# Reading a minibinder interface on a DinB family protein

The surface this binder covers runs along a helix of the target, a DinB family protein from Bacillales, and spreads onto neighbouring loops. It mixes basic, acidic and aromatic side chains. The binder, a 94-residue miniprotein, faces it with two helices.

All structures and binding outcomes here are computed predictions, and none has been checked by experiment.

Target sequence: MLLRHLLATLAYRATQAFSNAPSNFPELVIGKDVRTPIEILRHMSRVLTYAHSLLEPKDDGDNYEFSSGTWEWEVDRFYGVLEKLDQVFIESKTGDITWQQLVQGPLADAITHVGQLTMLRRMADSPVTYENFIKADIQIGKIRYLL

Starting binder: SAPLTPAQERIVRMAYDDAEPVSSAIEELNAELAAVPDPNSEEARKLRRQLRRNVAVMRRMRAAFRREFPEIAETPEGQEVLAELQPDTSGLNQ

Folding the sequences together gives this model.
Amino acid sequence: MLLRHLLATLAYRATQAFSNAPSNFPELVIGKDVRTPIEILRHMSRVLTYAHSLLEPKDDGDNYEFSSGTWEWEVDRFYGVLEKLDQVFIESKTGDITWQQLVQGPLADAITHVGQLTMLRRMADSPVTYENFIKADIQIGKIRYLL
Amino acid sequence: SAPLTPAQERIVRMAYDDAEPVSSAIEELNAELAAVPDPNSEEARKLRRQLRRNVAVMRRMRAAFRREFPEIAETPEGQEVLAELQPDTSGLNQ
């Protein structure tokens, strides 16, 4: 339950970072050593996909490519990998990575990257609307949002 | 040879970022396999299974890098990426 709630929280907070972004936000360049927003989103999805592969090694639904698609494609991929992870948690599968390692590694990583996206929204003069997340209606199993 | 463009530098950095967790896992699995006293034990078989999975992931990354970025792959920086993406399969030869 707690792990699935963390997934739903990640999806919810990431959705806030995606919502109402300016059309040029995905390609925002702050500096040569700072990932653009689409690079951050791609990186989150790749890390989570690798983590999923350690739990569900026979899933053949993810190809390795370095080129990004559109922002919309990367958002869809991000939701998709979270849905796959949620299904693994429903089935209580374990594998080459423990649940503690999932939390401290890829899930915590993804949360920090959502924080980077919200900062970049402010740098793009399009801050995410404030929300008191203690009161947020975060529902286990609700991963994919319409933007 | 000519320096990489800023866009090409971002691609090289991305490749290292993608590789890092897989490369680290392969290194650790090889070390753990070398430490297992009985190479025919269930523990050794489990570790080799994990190693094969990570090796397969890294091979797919290496092929993708060559396919998508052939011009970068010919540069010194690209050759370093390809070397990083070359999996160490020594633990599978037990």
């Amino acid at each position: 339950m707690l792990l699935r709630h963390l997934l739903a929280t990640l999806a919810y907070r990431a959705t806030q970072a995606f919502s109402n972004a300016p059309s040029n936000f995905p390609e925002l360049v702050i500096g040569k050593d700072v990932r653009t927003p689409i690079e951050i989103l791609r990186h989150m999805s790749r890390v989570l996909t690798y983590a999923h592969s350690l739990l569900e090694p026979k899933d053949d639904g993810d190809n390795y490519e370095f080129s990004s698609g559109t922002w919309e494609w990367e958002v869809d991929r991000f939701y998709g990998v979270l849905e796959k992870l949620d299904q693994v948690f429903i089935e209580s599968k374990t594998g080459d990575i423990t649940w503690q390692q999932l939390v401290q590694g890829p899930l915590a990583d993804a949360i920090t990257h959502v924080g980077q996206l919200t900062m970049l929204r402010r740098m793009a003069d399009s801050p995410v609307t404030y929300e008191n997340f203690i009161k947020a209606d975060i529902q286990i199993g609700k991963i994919r949002y319409l933007l | 040879s000519a320096p990489l463009t800023p866009a090409q530098e971002r691609i090289v950095r991305m490749a290292y970022d993608d590789a890092e967790p897989v490369s680290s896992a392969i290194e650790e699995l090889n070390a753990e396999l070398a430490a297992v006293p009985d190479p025919n034990s269930e523990e050794a078989r489990k570790l080799r299974r994990q190693l094969r999975r990570n090796v397969a992931v890294m091979r797919r990354m290496r092929a993708a890098f060559r396919r998508e970025f052939p011009e970068i792959a010919e540069t010194p920086e690209g050759q370093e990426v390809l070397a990083e993406l070359q999996p160490d399969t020594s633990g599978l030869n037990q």

Each step makes one or more mutations in the template, meaning the best binder so far.

## The loops around the target helix

Q: Is E68K expected to increase the binder's affinity for the target?

A: No; a large decrease is expected. Binder Glu68, on helix 2, rests against target Glu65 and Phe66 and hydrogen-bonds to Ser67 and the Phe66 backbone. With lysine, the binder cannot be placed reliably, so there are no new contacts to explain the loss.

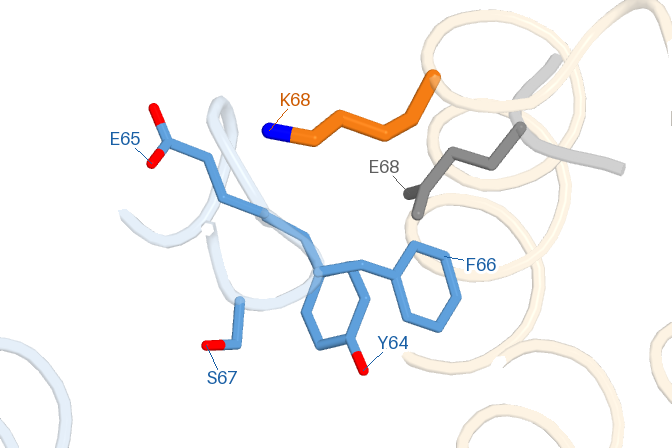
E68K beside target Glu65, Phe66 and Ser67, with the old side chain gray, the new one orange and target residues blue. Dashes in these pictures mark polar contacts in a single prediction; only those that persist from model to model count as bonds in the text.

Q: Is predicted binding better after R53E, or not?

A: Not. It's far worse. Binder Arg53, on helix 2, touches target Pro57 and forms a salt bridge with Asp96. Glutamate only grazes them, and binder Pro21 loses its packing against target Tyr50. Placing an acid near Asp96 probably turns attraction into repulsion.

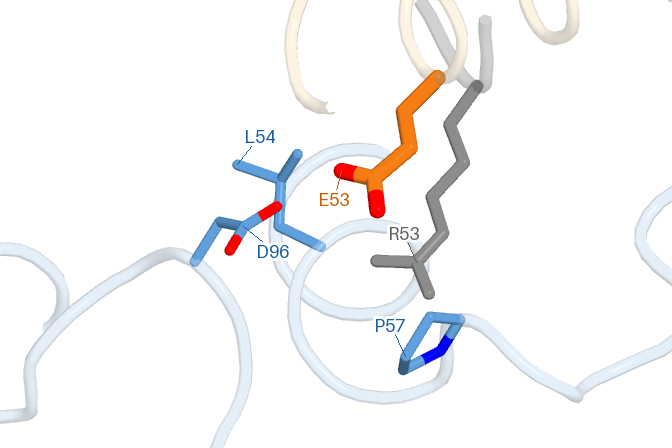
R53E near target Leu54, Pro57 and Asp96.

Q: Say we engineer R13Y, N54M and E68N into the binder. Gain, loss, or no real change in binding?

A: A large predicted loss. In the template, Arg13 hydrogen-bonds to the target's Lys32 backbone, Asn54 to its Tyr50, and Glu68 to its Phe66 and Ser67. The variant has no dependable bound arrangement, and no single mutation can be blamed.

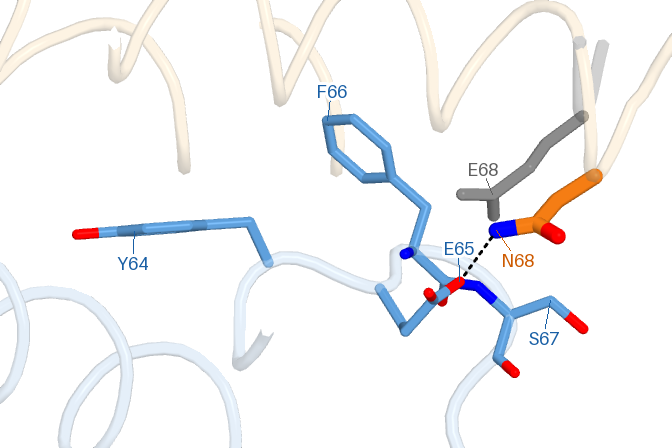
E68N beside target Glu65, Phe66 and Ser67.

Q: Are D17F, D18E and P21R together expected to increase affinity?

A: No; a steep decrease is expected. On binder helix 1, Asp17 and Asp18 pair with target Arg35 and Arg42, while Pro21 meets target Tyr50. The variant's placement is uncertain. Removing an acid and adding an arginine may suit this basic patch poorly. The starting design remains the template.

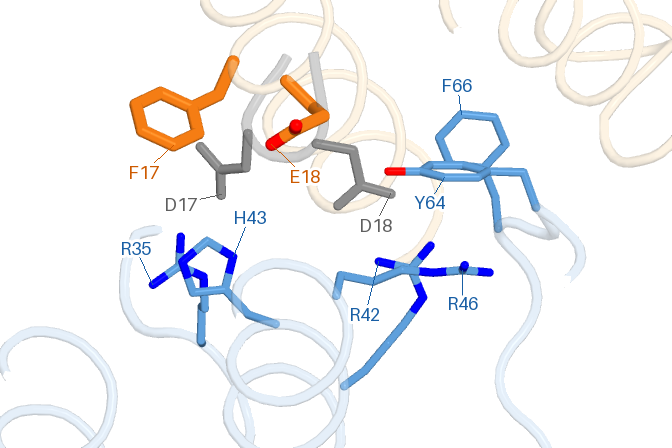
D17F and D18E, laid onto the template's pose, near target Arg35, Arg42 and Phe66.

## The target helix and its neighbours

Q: Is predicted binding better after V57F, or not?

A: Better, yes, and this becomes the template. Binder Val57, on helix 2, makes no steady contact, whereas phenylalanine reaches target Thr49, Tyr50, Ser53 and Tyr64. The ring likely fills space that valine leaves empty. The gain comes even though binder Met14 and Asp18 let go of target Arg42, and binder Pro21 loosens from target Tyr50.

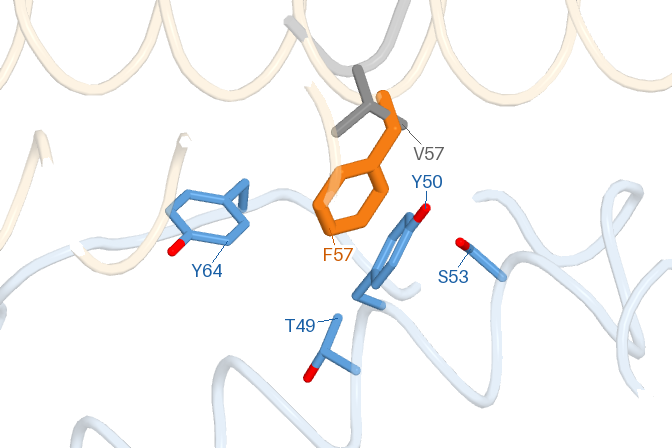
V57F among target Thr49, Tyr50, Ser53 and Tyr64.

Q: Say we introduce D17E. Gain, loss, or no real change?

A: No real change is predicted. Either acid forms a salt bridge with target Arg35, whose flexible side chain presumably accommodates the extra length. The template keeps Asp17.

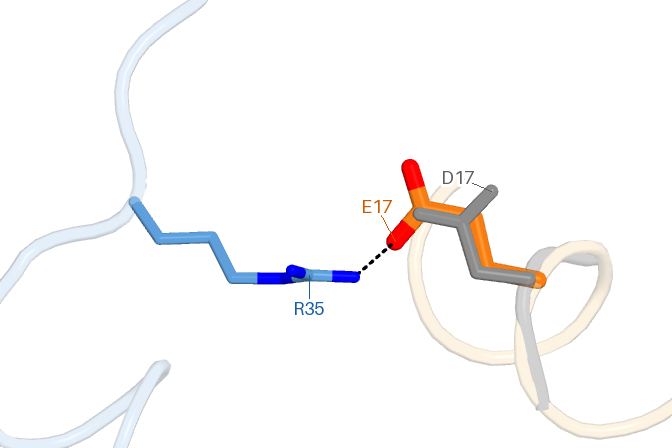
D17E beside target Arg35.

Q: Are R10Y, R53F and A64I expected to raise affinity?

A: No; a large drop is expected. Binder Arg10 pairs with target Glu39 and hydrogen-bonds to the Lys32 and Val34 backbones. Binder Arg53 pairs with target Asp96, and binder Ala64 nestles against target Tyr64 and Phe66. No convincing complex emerges for the variant; lost charges, crowding by isoleucine, or both could be responsible.

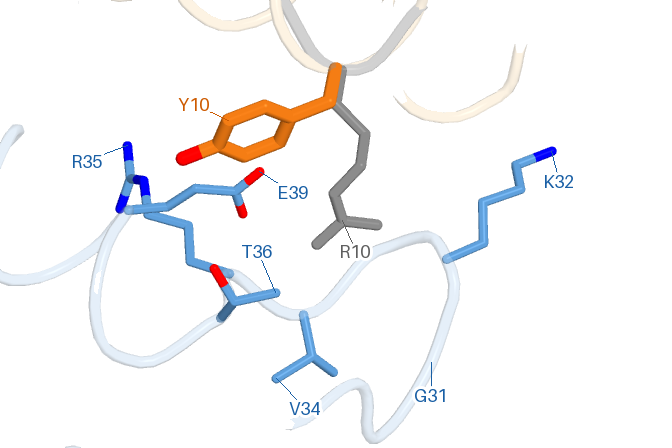
R10Y, laid onto the template's pose, near target Lys32, Val34 and Glu39.

Q: Is modelled binding better after M14V, or not?

A: Not better; about the same. Binder Met14, on helix 1, lies against target Arg46 and Phe66, while the shorter valine only brushes Arg46. Methionine stays, though its packing seems to contribute little.

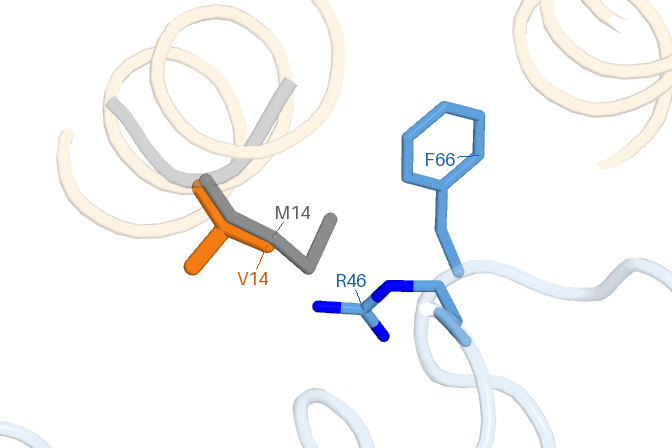
M14V near target Arg46 and Phe66.

Q: Say we combine M14E, R60L and F69Y. Gain, loss, or no real change?

A: A predicted gain, and all three enter the template. Binder Glu14 replaces methionine's packing with salt bridges to target Arg35 and Arg46, although it sits near the acidic Glu39. Binder Leu60 settles against target Asp62, which arginine only skims, and binder Tyr69, in a loop, keeps the contact with target Phe66 but not Ser67. Elsewhere, binder Arg53 loses its bridge to target Asp96. This step alone cannot divide the credit.

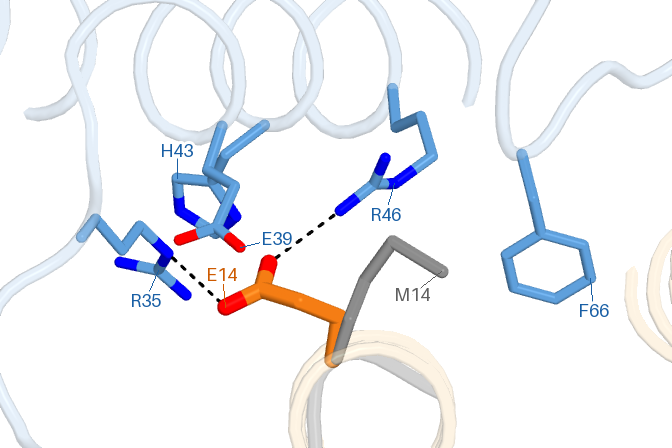
M14E among target Arg35, Glu39, Arg46 and Phe66.

## Along binder helix 2

Q: Is E68S expected to increase affinity?

A: No; little change is expected, and Glu68 stays. In this template, binder Glu68 hydrogen-bonds to the target's Phe66 and Ser67 backbones but lies near its like-charged Glu65. Serine hardly reaches that loop. Relief from repulsion may offset the lost bonds.

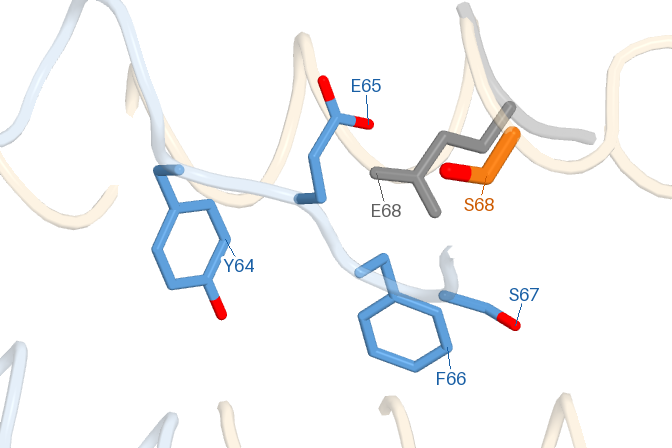
E68S beside target Glu65, Phe66 and Ser67.

Q: Is predicted binding better after D18E, K46R and E68Q, or not?

A: Not better; essentially unchanged, so the template stands. Binder Glu18 gives up aspartate's salt bridge with target Arg46 and hydrogen-bonds to His43. Binder position 46 still touches target Asp96. Binder Gln68 keeps the backbone bonds and adds a hydrogen bond to target Glu65, while binder Glu14 switches from target Arg35 to Arg42. Opposing effects may cancel.

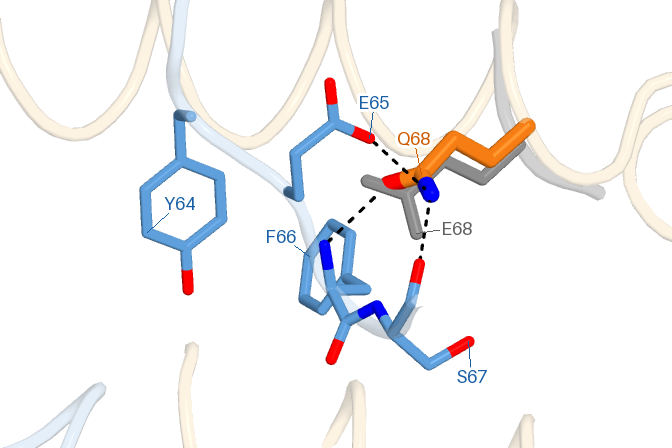
E68Q beside target Glu65, Phe66 and Ser67.

Q: Say we engineer F57K into the binder. Gain, loss, or no real change?

A: A heavy predicted loss. Lysine still touches target Tyr50, hydrogen-bonds to Ser53 and pairs with Asp60, but lacks the ring's packing against Thr49 and Tyr64. Binder Glu14 also loses its bridge to target Arg46. The new polar contacts apparently cannot replace a broad aromatic face.

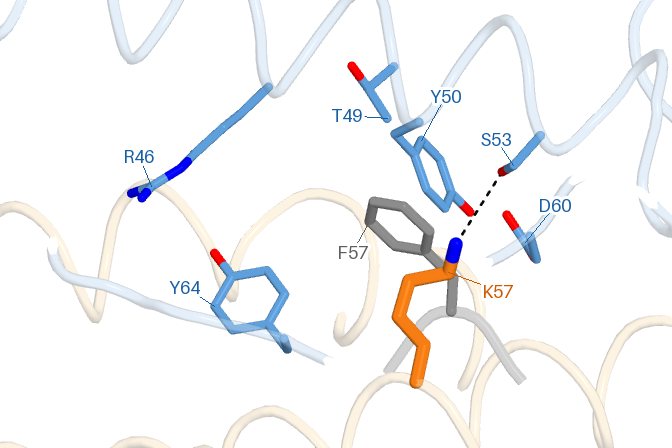
F57K among target Thr49, Tyr50, Ser53, Asp60 and Tyr64.

Q: Is K46R alone expected to increase affinity?

A: No; no real change is expected. Both long, positive side chains lean on target Asp96, and the other contacts hold steady. The template keeps lysine.

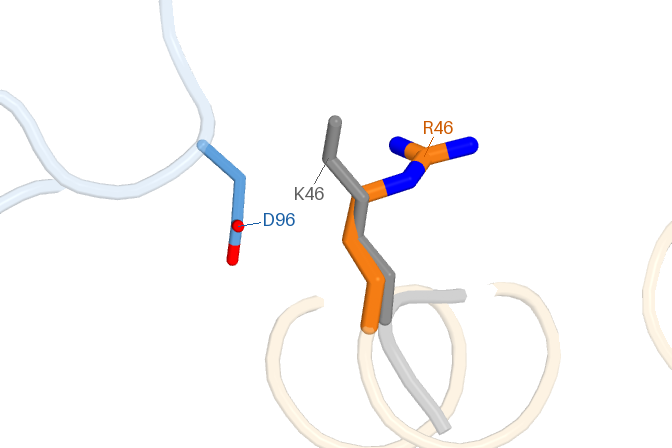
K46R beside target Asp96.

Q: Is computed binding better after R53V, M61S and F65Y, or not?

A: Not. It's much worse. In the template, Arg53 contacts the target's Leu54 and Pro57, Met61 its Tyr64 and Phe66, and Phe65 its Phe66. The variant finds no trustworthy binding position. Shortening two side chains and adding a hydroxyl to the third may undermine this packing, but the effects cannot be separated.

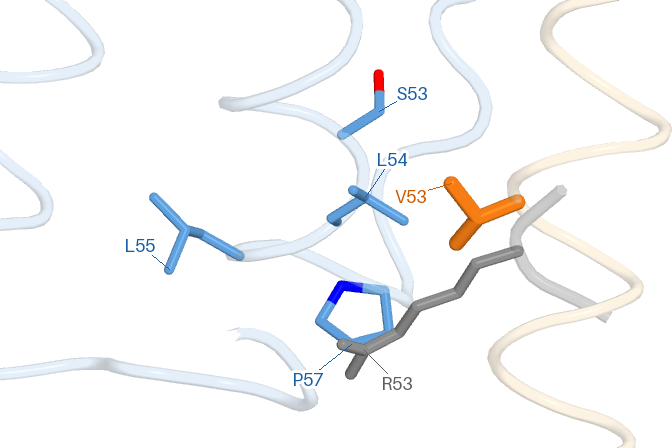
R53V near target Leu54 and Pro57.

## The charged patch and the aromatic surface

Q: Say we introduce E14R. Gain, loss, or no real change?

A: A predicted loss. Arginine pairs with target Glu39, but forfeits glutamate's bridges to Arg35 and Arg46 and brings positive charge close to Arg35. This mixed patch seems, on balance, to prefer an acid.

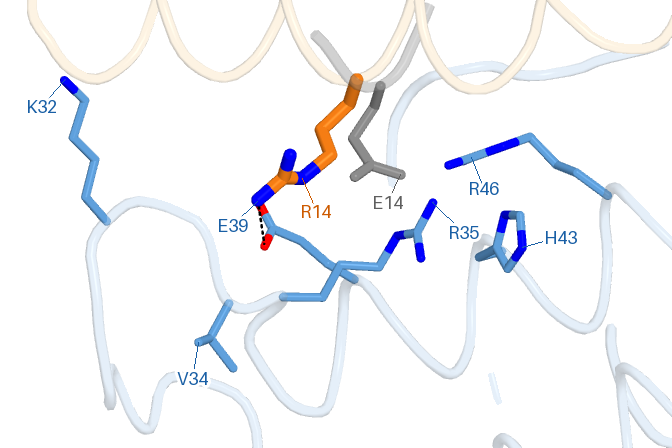
E14R among target Arg35, Glu39 and Arg46.

Q: Is P21I expected to increase affinity?

A: No; it is expected to stay about level, and proline remains. On binder helix 1, isoleucine sits against target Tyr50, which Pro21 now scarcely reaches. The contacts do not explain why the added packing brings no benefit.

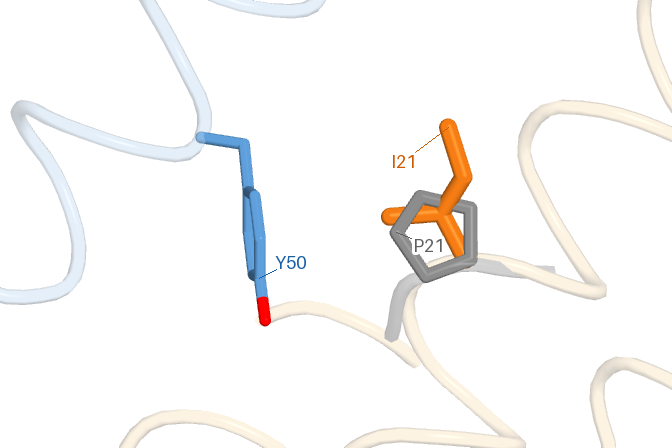
P21I beside target Tyr50.

Q: Is predicted binding better after E14Q, or not?

A: Not. It's worse. Glutamine resembles glutamate in size but is neutral, and the salt bridges to target Arg35 and Arg46 fade to glancing contacts. This comparison suggests that the charge itself matters at binder position 14.

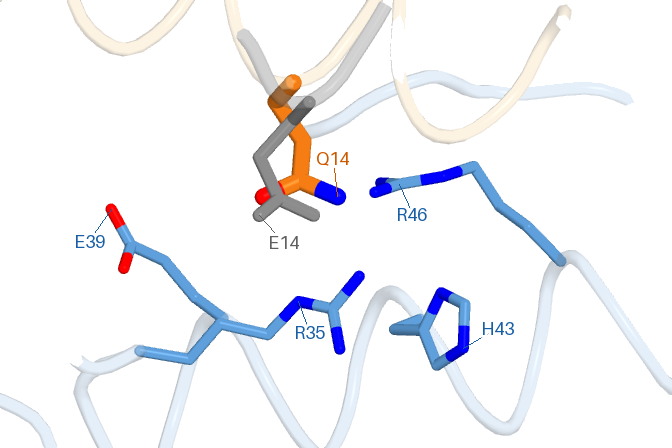
E14Q among target Arg35, Glu39, His43 and Arg46.

Q: Say we make E68Q by itself. Gain, loss, or no real change?

A: A predicted gain, and it joins the template. Glutamine retains the hydrogen bonds to the target's Phe66 and Ser67 backbones without putting negative charge beside Glu65. That probably explains why it helps where serine does not. Since K46R alone is neutral, D18E may be what masks this benefit in the earlier combination.

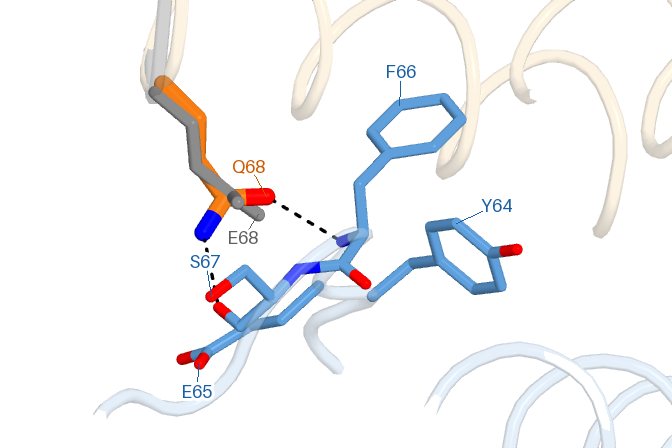
E68Q near target Tyr64, Glu65, Phe66 and Ser67.

## The whole interface

The best design carries M14E, V57F, R60L, E68Q and F69Y. It is predicted to bind far better than the starting binder, with a confidently modelled interface.

Final binder: SAPLTPAQERIVREAYDDAEPVSSAIEELNAELAAVPDPNSEEARKLRRQLRRNVAFMRLMRAAFRRQYPEIAETPEGQEVLAELQPDTSGLNQ

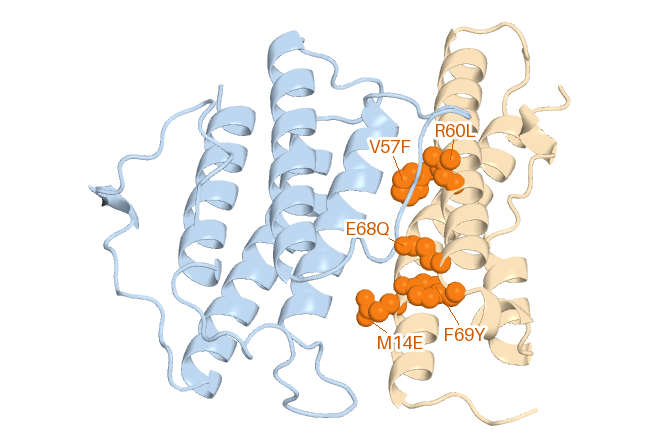
The final complex, with the target pale blue, the binder pale orange and side chains that differ from the start as orange spheres.

On binder helix 1, the predictions favor matched charges. Glu14, Asp17 and Asp18 face target Arg35 and Arg46, while binder Arg10 and Arg13 pair with target Glu39 and Asp33 and hold the nearby loop backbone. Position 14 does better as an acid than as an amide or a base.

On binder helix 2, they favor an aromatic ring at 57, against target Tyr50 and Tyr64, and a neutral side chain at 68 long enough to hydrogen-bond to the target backbone. Binder Met61, Ala64, Phe65 and the loop residue Tyr69 together cover target Tyr64 and Phe66, though none is tested alone.

The predictions argue against lysine at binder position 57 or 68, glutamate at 53, and stripping several established contacts at once. They favor keeping aromatic packing and backbone hydrogen bonds intact while matching each charge to its neighbours on the target.